# Reading a minibinder's interface with S-adenosylmethionine decarboxylase

The starting design is a 75-residue minibinder that lays two helices against its target, the S-adenosylmethionine decarboxylase proenzyme from Gemmatimonadota. All structures and binding outcomes here are computed, not measured.

Target sequence: MIPANTAGHEWVVEAFGCEPARLASPPVLHALFDAMIRELALHPVAPAQWHRFPEPGGITGMVMLAESHLTIHTFPEHGSACINLFCCTPRASWAWGERLRDLLGAEDVVVREFARDYVGGARVSVGGTAP

Starting design: NKGFKISVDQEFDLFDEFLKRFRAYAEKYGLPPYGPKADKKALKAFDVFIKAAEKRQSKDYPKIMDEVLEEALSQ

The two are predicted to dock like this:
């Protein structure tokens, strides 16, 4: 069994059915990062960096955190956004569905969580017995 | 510049400053500076700020921000 401090968590999140205007809005996306940082107790080490594309108007953003990073890339033309949060220590999940609906108008949110193993020697065979 | 519009690049920087001022005003008037209601209010007030700056054709952003926030939060 891997001790908690030898592993981390990554969330790979897709938001669908979002309001396109919000996905193209700097203040909305700034507010989203600010809410995540506050509500998950994340620790930025530098200001977030943002870039908006002239067409189709999507925005990409990232912020470097003390032990992790947070990124987003929006697709107003599809009404969707892709979010990655990596935390190098265990952390409770965020209320992704509710908060992305609140801030982006998301109608559906898919969250995939991945354990990140730094040690490499604590693996368990799935569905079988060791030979 | 007459007829200016605030650009998307400026909105990133301006909102960062605006949000800090919003929170100071919210605290001054005993309102929640954070949370879903605060977020909605800050975003609405920022839209008012953008429109006011463009209508006045004024780049005195701190002055306009303070005026907008005083009107929005002093009540």
């Amino acid at each position: 069994m891997i001790p908690a401090n030898t592993a981390g968590h990554e969330w790979v999140v897709e938001a669908f059915g979002c309001e396109p205007a919000r996905l193209a809005s700097p203040p909305v996306l700034h507010a989203l990062f600010d809410a995540m940082i506050r509500e998950l107790a994340l620790h930025p080490v530098a200001p977030a960096q943002w870039h908006r594309f002239p067409e189709p108007g999507g925005i990409t953003g990232m912020v470097m955190l003390a032990e992790s990073h947070l990124t987003i890339h929006t697709f107003p033309e599809h009404g969707s956004a892709c979010i990655n949060l990596f935390c190098c220590t265990p952390r409770a999940s965020w209320a992704w569905g509710e908060r992305l609906r609140d801030l982006l108008g998301a109608e559906d949110v898919v969250v995939r969580e991945f354990a990140r193993d730094y040690v490499g020697g604590a693996r368990v065979s799935v569905g079988g017995t060791a030979p | 510049n007459k007829g200016f519009k605030i650009s998307v690049d400026q909105e990133f920087d301006l909102f960062d400053e605006f949000l800090k001022r919003f929170r100071a005003y919210a605290e001054k008037y005993g309102l929640p500076p954070y949370g879903p209601k605060a977020d909605k209010k800050a975003l609405k007030a920022f839209d008012v700020f953008i429109k006011a700056a463009e209508k006045r054709q004024s780049k005195d952003y701190p002055k306009i921000m303070d005026e907008v926030l005083e009107e929005a939060l002093s009540q």

On the binder's first helix, Phe12 rests against target Pro26, Trp50 and Ile59, Phe15 covers target Pro27, His30 and Ala31, and Arg23 pairs with target Asp34. From the second helix, Leu43 and Phe46 also meet target Pro27. Each candidate makes replacements in the incumbent, the best design so far.

## The hydrophobic centre

What verdict would you give Phe12Pro with Gly35Tyr?

Prediction: Unfavourable; binding falls sharply. Phe12's nonpolar contacts give way to an uncertain placement of the binder. Proline removes the aromatic ring and may distort the helix, though the replacement at Gly35, a loop residue without steady target contact, could contribute. The starting design stays.

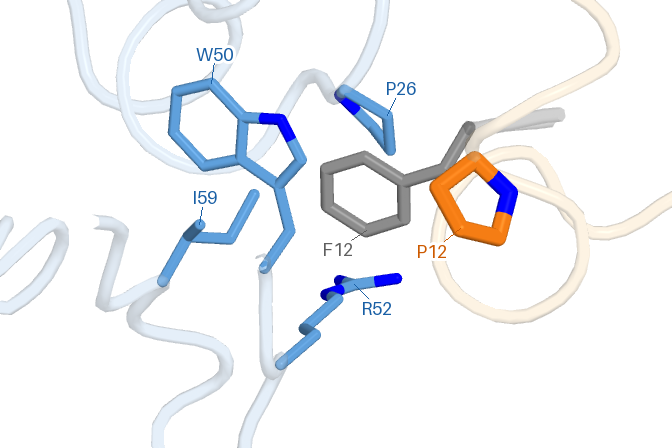
Phe12Pro overlaid on the earlier pose near target Pro26, Trp50 and Ile59, with the old side chain gray, the new orange and target residues blue. Here and below, any dashes link polar atoms that lie close in one sampled model; the text counts only contacts that most of the models share.

How would you describe the impact of Phe12Gln, Leu43Pro and Phe46His?

Prediction: Strongly negative, most likely. Three hydrophobic side chains around target Pro26 and Pro27 change, and no reliable complex emerges. Added polarity and a proline within a helix are both plausible causes.

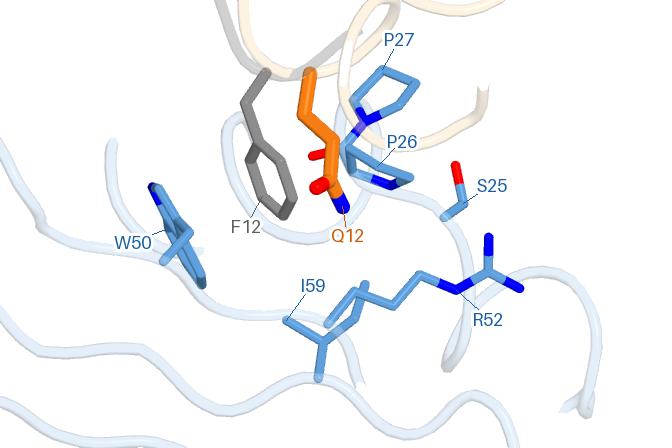
Phe12Gln overlaid on the earlier pose near target Pro26, Trp50 and Ile59.

## The charged rim and the strand edge

In what direction, if any, would Tyr34Asp and Asp39Glu move binding?

Prediction: Upward, making this the incumbent. Binder Tyr34 only leans on target Arg38, whereas aspartate adds a salt bridge. The longer binder Glu39 keeps the bridge to target Arg99 and reaches target Leu103, despite nearing the target's own Glu39. Either replacement could supply the gain.

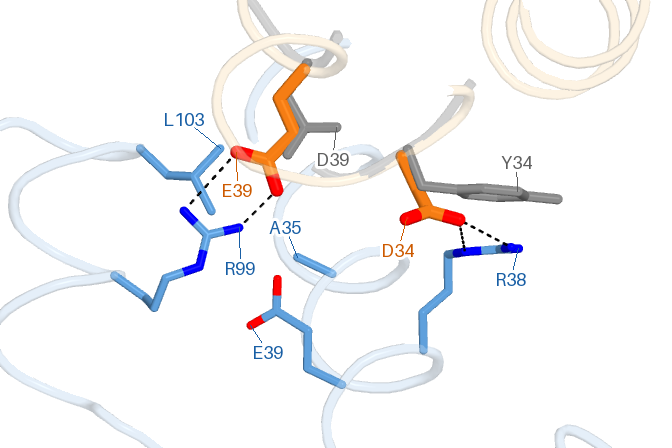
Tyr34Asp and Asp39Glu beside target Arg38, Glu39, Arg99 and Leu103.

Do Val8Ala and Asp16Glu strengthen binding?

Prediction: Yes, they do, and both carry forward. Alanine keeps valine's contact with target Arg52 but loses Pro26. Glutamate stays against target His30 without aspartate's hydrogen bond. These losses do not explain the improvement.

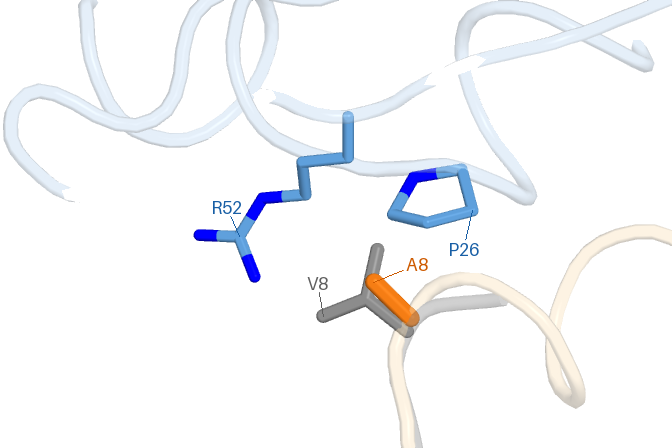
Val8Ala beside target Pro26 and Arg52.

Would Ala8Phe with Pro36Glu hold the target more firmly than the incumbent does?

Prediction: No, about as firmly, so neither is kept. Phe8 spreads beyond target Arg52 to Pro26, Trp50, His51 and Ile59, but binder Phe12 loses that isoleucine. Binder Glu36 brings like charge near target Asp102, which proline only grazes. Gains and costs may cancel.

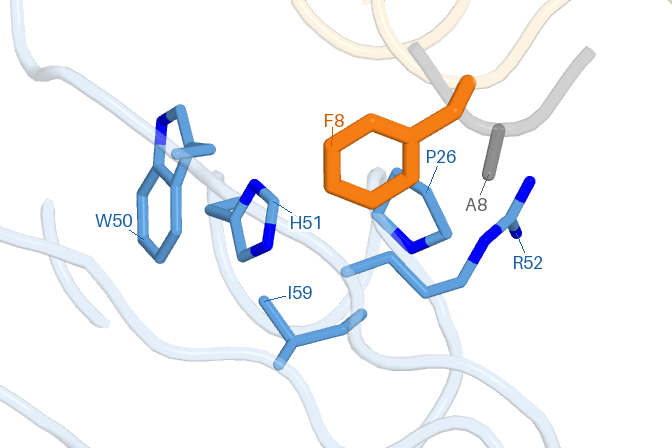
Ala8Phe among target Pro26, Trp50, His51, Arg52 and Ile59.

## Along the target's helices

How would you judge Arg23Glu, Pro36Arg and Glu39Ile?

Prediction: Unfavourable; binding drops steeply. Binder positions 23 and 39 surrender their salt bridges to target Asp34 and Arg99. New bridges from binder Arg36 and Lys40 to target Glu98 and Asp102, respectively, apparently cannot compensate.

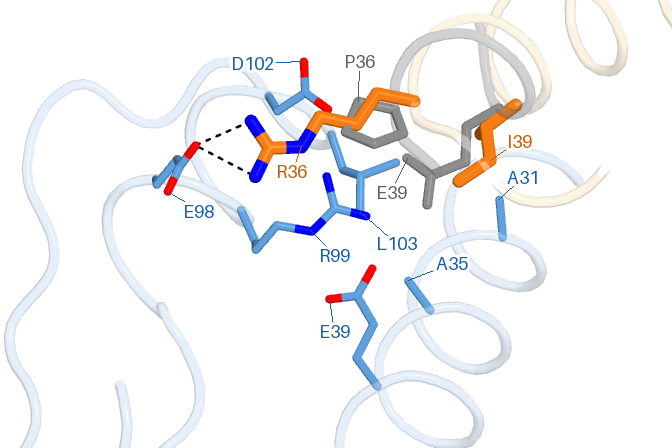
Glu39Ile and Pro36Arg near target Glu98, Arg99, Asp102 and Leu103.

What impact would you expect from Phe15Leu with Arg23Thr?

Prediction: Very negative, most likely. The binder has no dependable placement. Leucine lacks the broad ring that covers target Pro27, His30 and Ala31, and threonine cannot form a salt bridge with target Asp34. Either loss might be responsible.

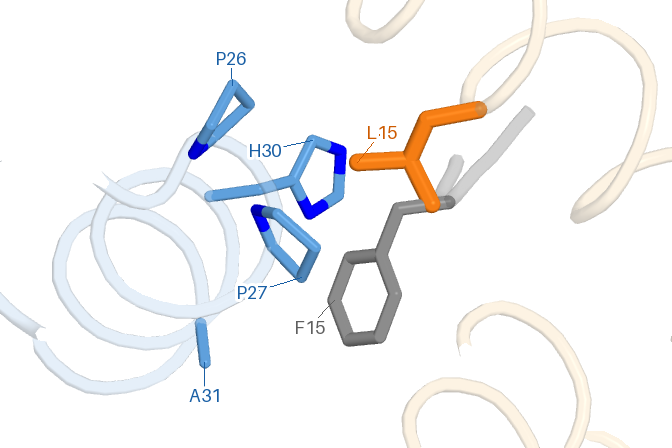
Phe15Leu beside target Pro27, His30 and Ala31.

Which way, if any, would Arg23Gln and Asp34Ser move binding?

Prediction: Downward. Glutamine loses the bridge to target Asp34 and only brushes target Arg38. Serine still touches that arginine but lacks aspartate's complementary charge. This suggests that polarity alone is a poor substitute for charge here.

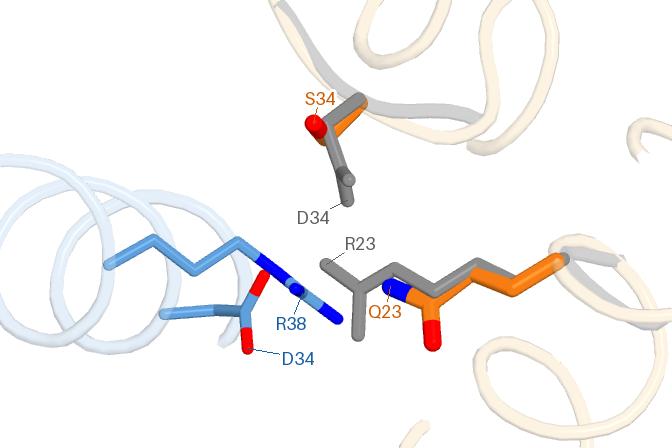
Arg23Gln and Asp34Ser facing target Asp34 and Arg38.

Do Phe15Ile, Arg23Tyr and Leu43Tyr strengthen binding?

Prediction: No, it gets much weaker. Binder position 15 loses target Ala31, and position 23 loses steady contact altogether. Binder Tyr43 leaves target Val28 and hydrogen-bonds to target His30 and Asp34, while binder Glu16 and Leu19 lose those same partners. The bulkier ring may be displacing the first helix.

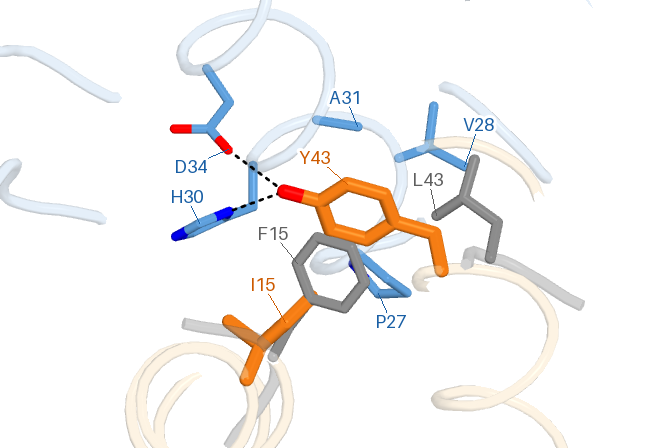
Leu43Tyr and Phe15Ile near target Pro27, His30, Ala31 and Asp34.

Is the target bound more firmly after Glu39Met and Leu43Asp?

Prediction: No, far less firmly. No convincing bound arrangement appears. Methionine cannot keep the salt bridge to target Arg99, and aspartate puts a charge where leucine meets nonpolar target Pro27 and Val28, probably a costly place to shed water.

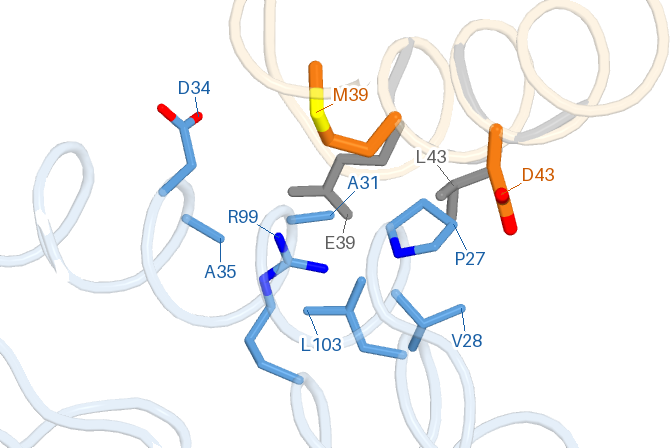
Glu39Met and Leu43Asp overlaid on the earlier pose near target Pro27, Val28 and Arg99.

## The first helix and its neighbours

What is your verdict on Glu11Arg, Phe12Met and Leu19Gly?

Prediction: Unfavourable; binding declines greatly. The pose becomes uncertain. The candidate reverses a charge beside target Pro26 and Pro27, removes the ring against target Trp50, and strips the side chain touching target Asp34. Glycine may also loosen the helix, but these effects cannot be separated.

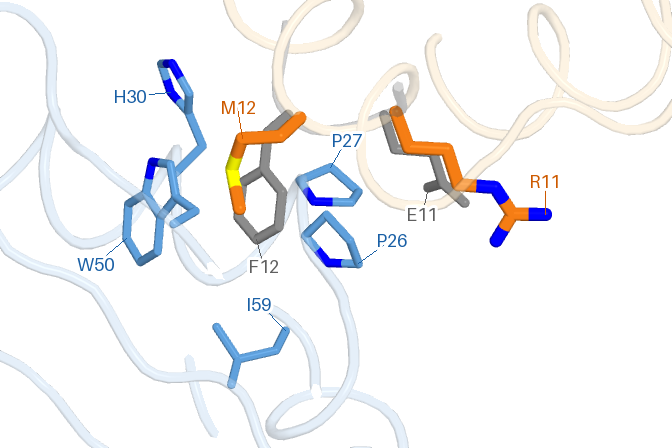
Phe12Met and Glu11Arg overlaid on the earlier pose near target Pro26, Pro27 and Trp50.

How would you describe the effect of Phe12Trp with Glu16Ser?

Prediction: Negligible, most likely, so the incumbent stays. Tryptophan retains phenylalanine's partners and adds target Leu29 and His30, while serine, like glutamate, touches that histidine. The patch seems to accept a larger aromatic ring.

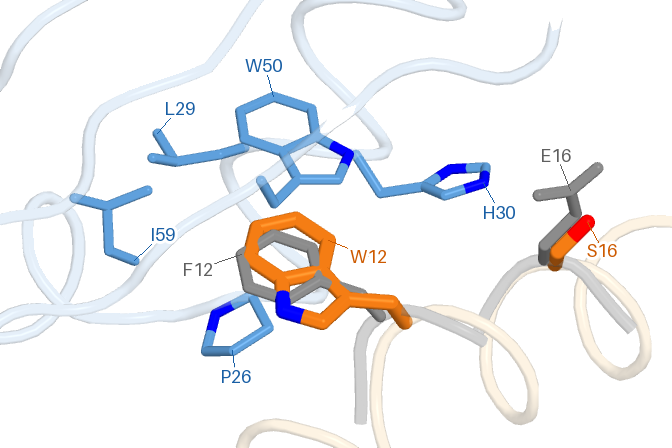
Phe12Trp and Glu16Ser among target Pro26, Leu29, His30, Trp50 and Ile59.

In what direction, if any, would Asp9Arg and Glu39Tyr shift binding?

Prediction: It stays roughly put, and neither is adopted. Binder position 9 loses a glancing contact with target Arg52. Tyrosine leaves target Arg99 for Ala31, Asp34 and Ala35, hydrogen-bonding to the aspartate and the Ala35 backbone. These contacts, with less repulsion from target Glu39, may offset the lost salt bridge.

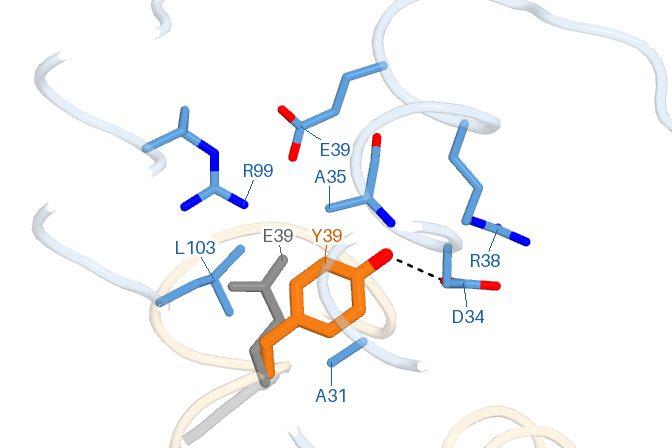
Glu39Tyr near target Ala31, Asp34, Ala35 and Arg99.

Do Ala8Val, Asp9Gln and Glu16His strengthen binding?

Prediction: Yes, and this candidate becomes the incumbent. The restored valine touches target Arg52 as alanine does, and position 9 shifts its light contact to target Trp50. Binder His16 regains a hydrogen bond to target His30, while binder Phe12 adds target Leu29 and His30. A closer fit there may explain the gain, though no replacement is tested alone.

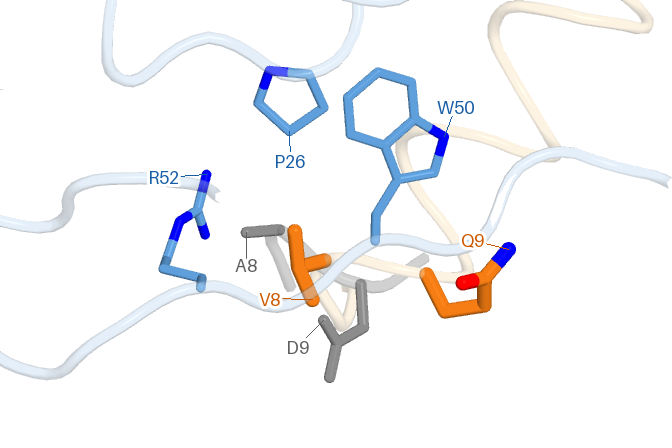
Ala8Val and Asp9Gln beside target Pro26, Trp50 and Arg52.

Would Phe15Tyr with Leu43Val grip the target more firmly than the incumbent?

Prediction: No, much less firmly. Tyrosine loses target Ala31, the shorter valine loses target Val28, and binder His16 and Leu19 lose their packing. New hydrogen bonds from binder Gln9 to the target backbone seem insufficient to repay a poorer central fit.

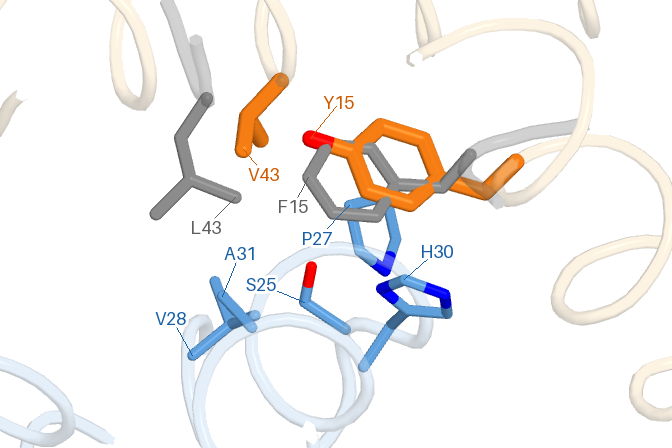
Phe15Tyr and Leu43Val near target Pro27, Val28, His30 and Ala31.

What verdict would you give Val8Trp with Gln9Met?

Prediction: Neutral; binding is about flat, and the incumbent stays. Tryptophan adds target Pro26, Trp50 and His51, but methionine makes no steady contact and binder Phe12 loses target Leu29. Extra bulk at position 8 again brings no evident benefit.

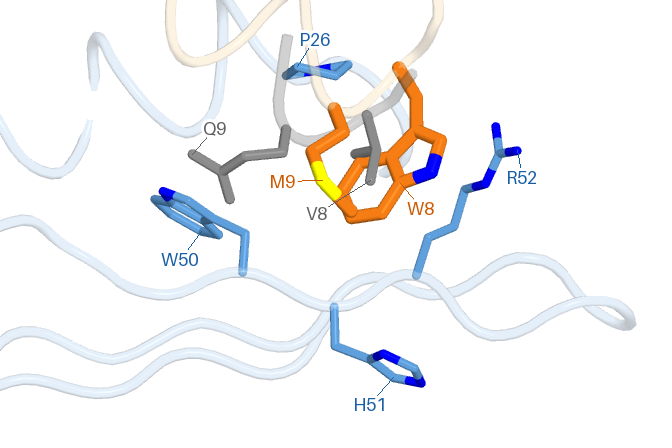
Val8Trp and Gln9Met beside target Pro26, Trp50, His51 and Arg52.

## The whole interface

The best design carries Asp9Gln, Asp16His, Tyr34Asp and Asp39Glu. Its interface is confidently modelled, and its predicted binding is far better than the starting design's.

Final design: NKGFKISVQQEFDLFHEFLKRFRAYAEKYGLPPDGPKAEKKALKAFDVFIKAAEKRQSKDYPKIMDEVLEEALSQ

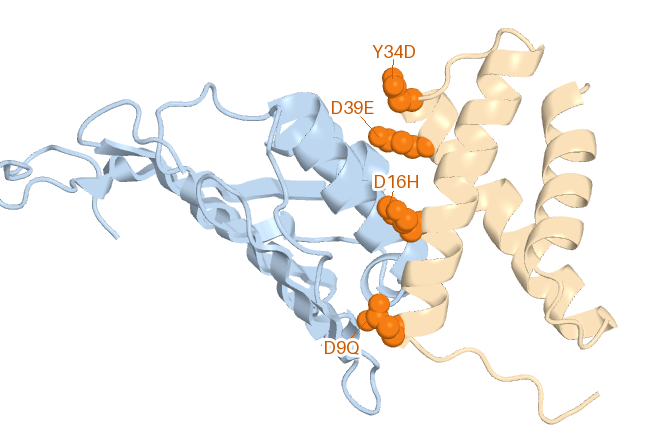
The final complex, with the target pale blue, the binder pale orange and side chains that differ from the start as orange spheres.

The predictions favour a hydrophobic centre around target Pro26 and Pro27, built from an aromatic residue at binder position 12, phenylalanine at 15 and 46, and leucine at 43. Around it, they favour binder Arg23 and Leu19 facing target Asp34, an acidic residue at binder position 34 facing target Arg38, and binder His16 hydrogen-bonding to target His30. Binder position 39 accepts glutamate or tyrosine, while 8 and 9 tolerate variety.

Because the replacements come in groups, these preferences remain inferences. The predictions argue against putting proline within the contacting stretches of helix, removing Arg23, or making the central hydrophobic side chains smaller or more polar, even when new contacts appear elsewhere.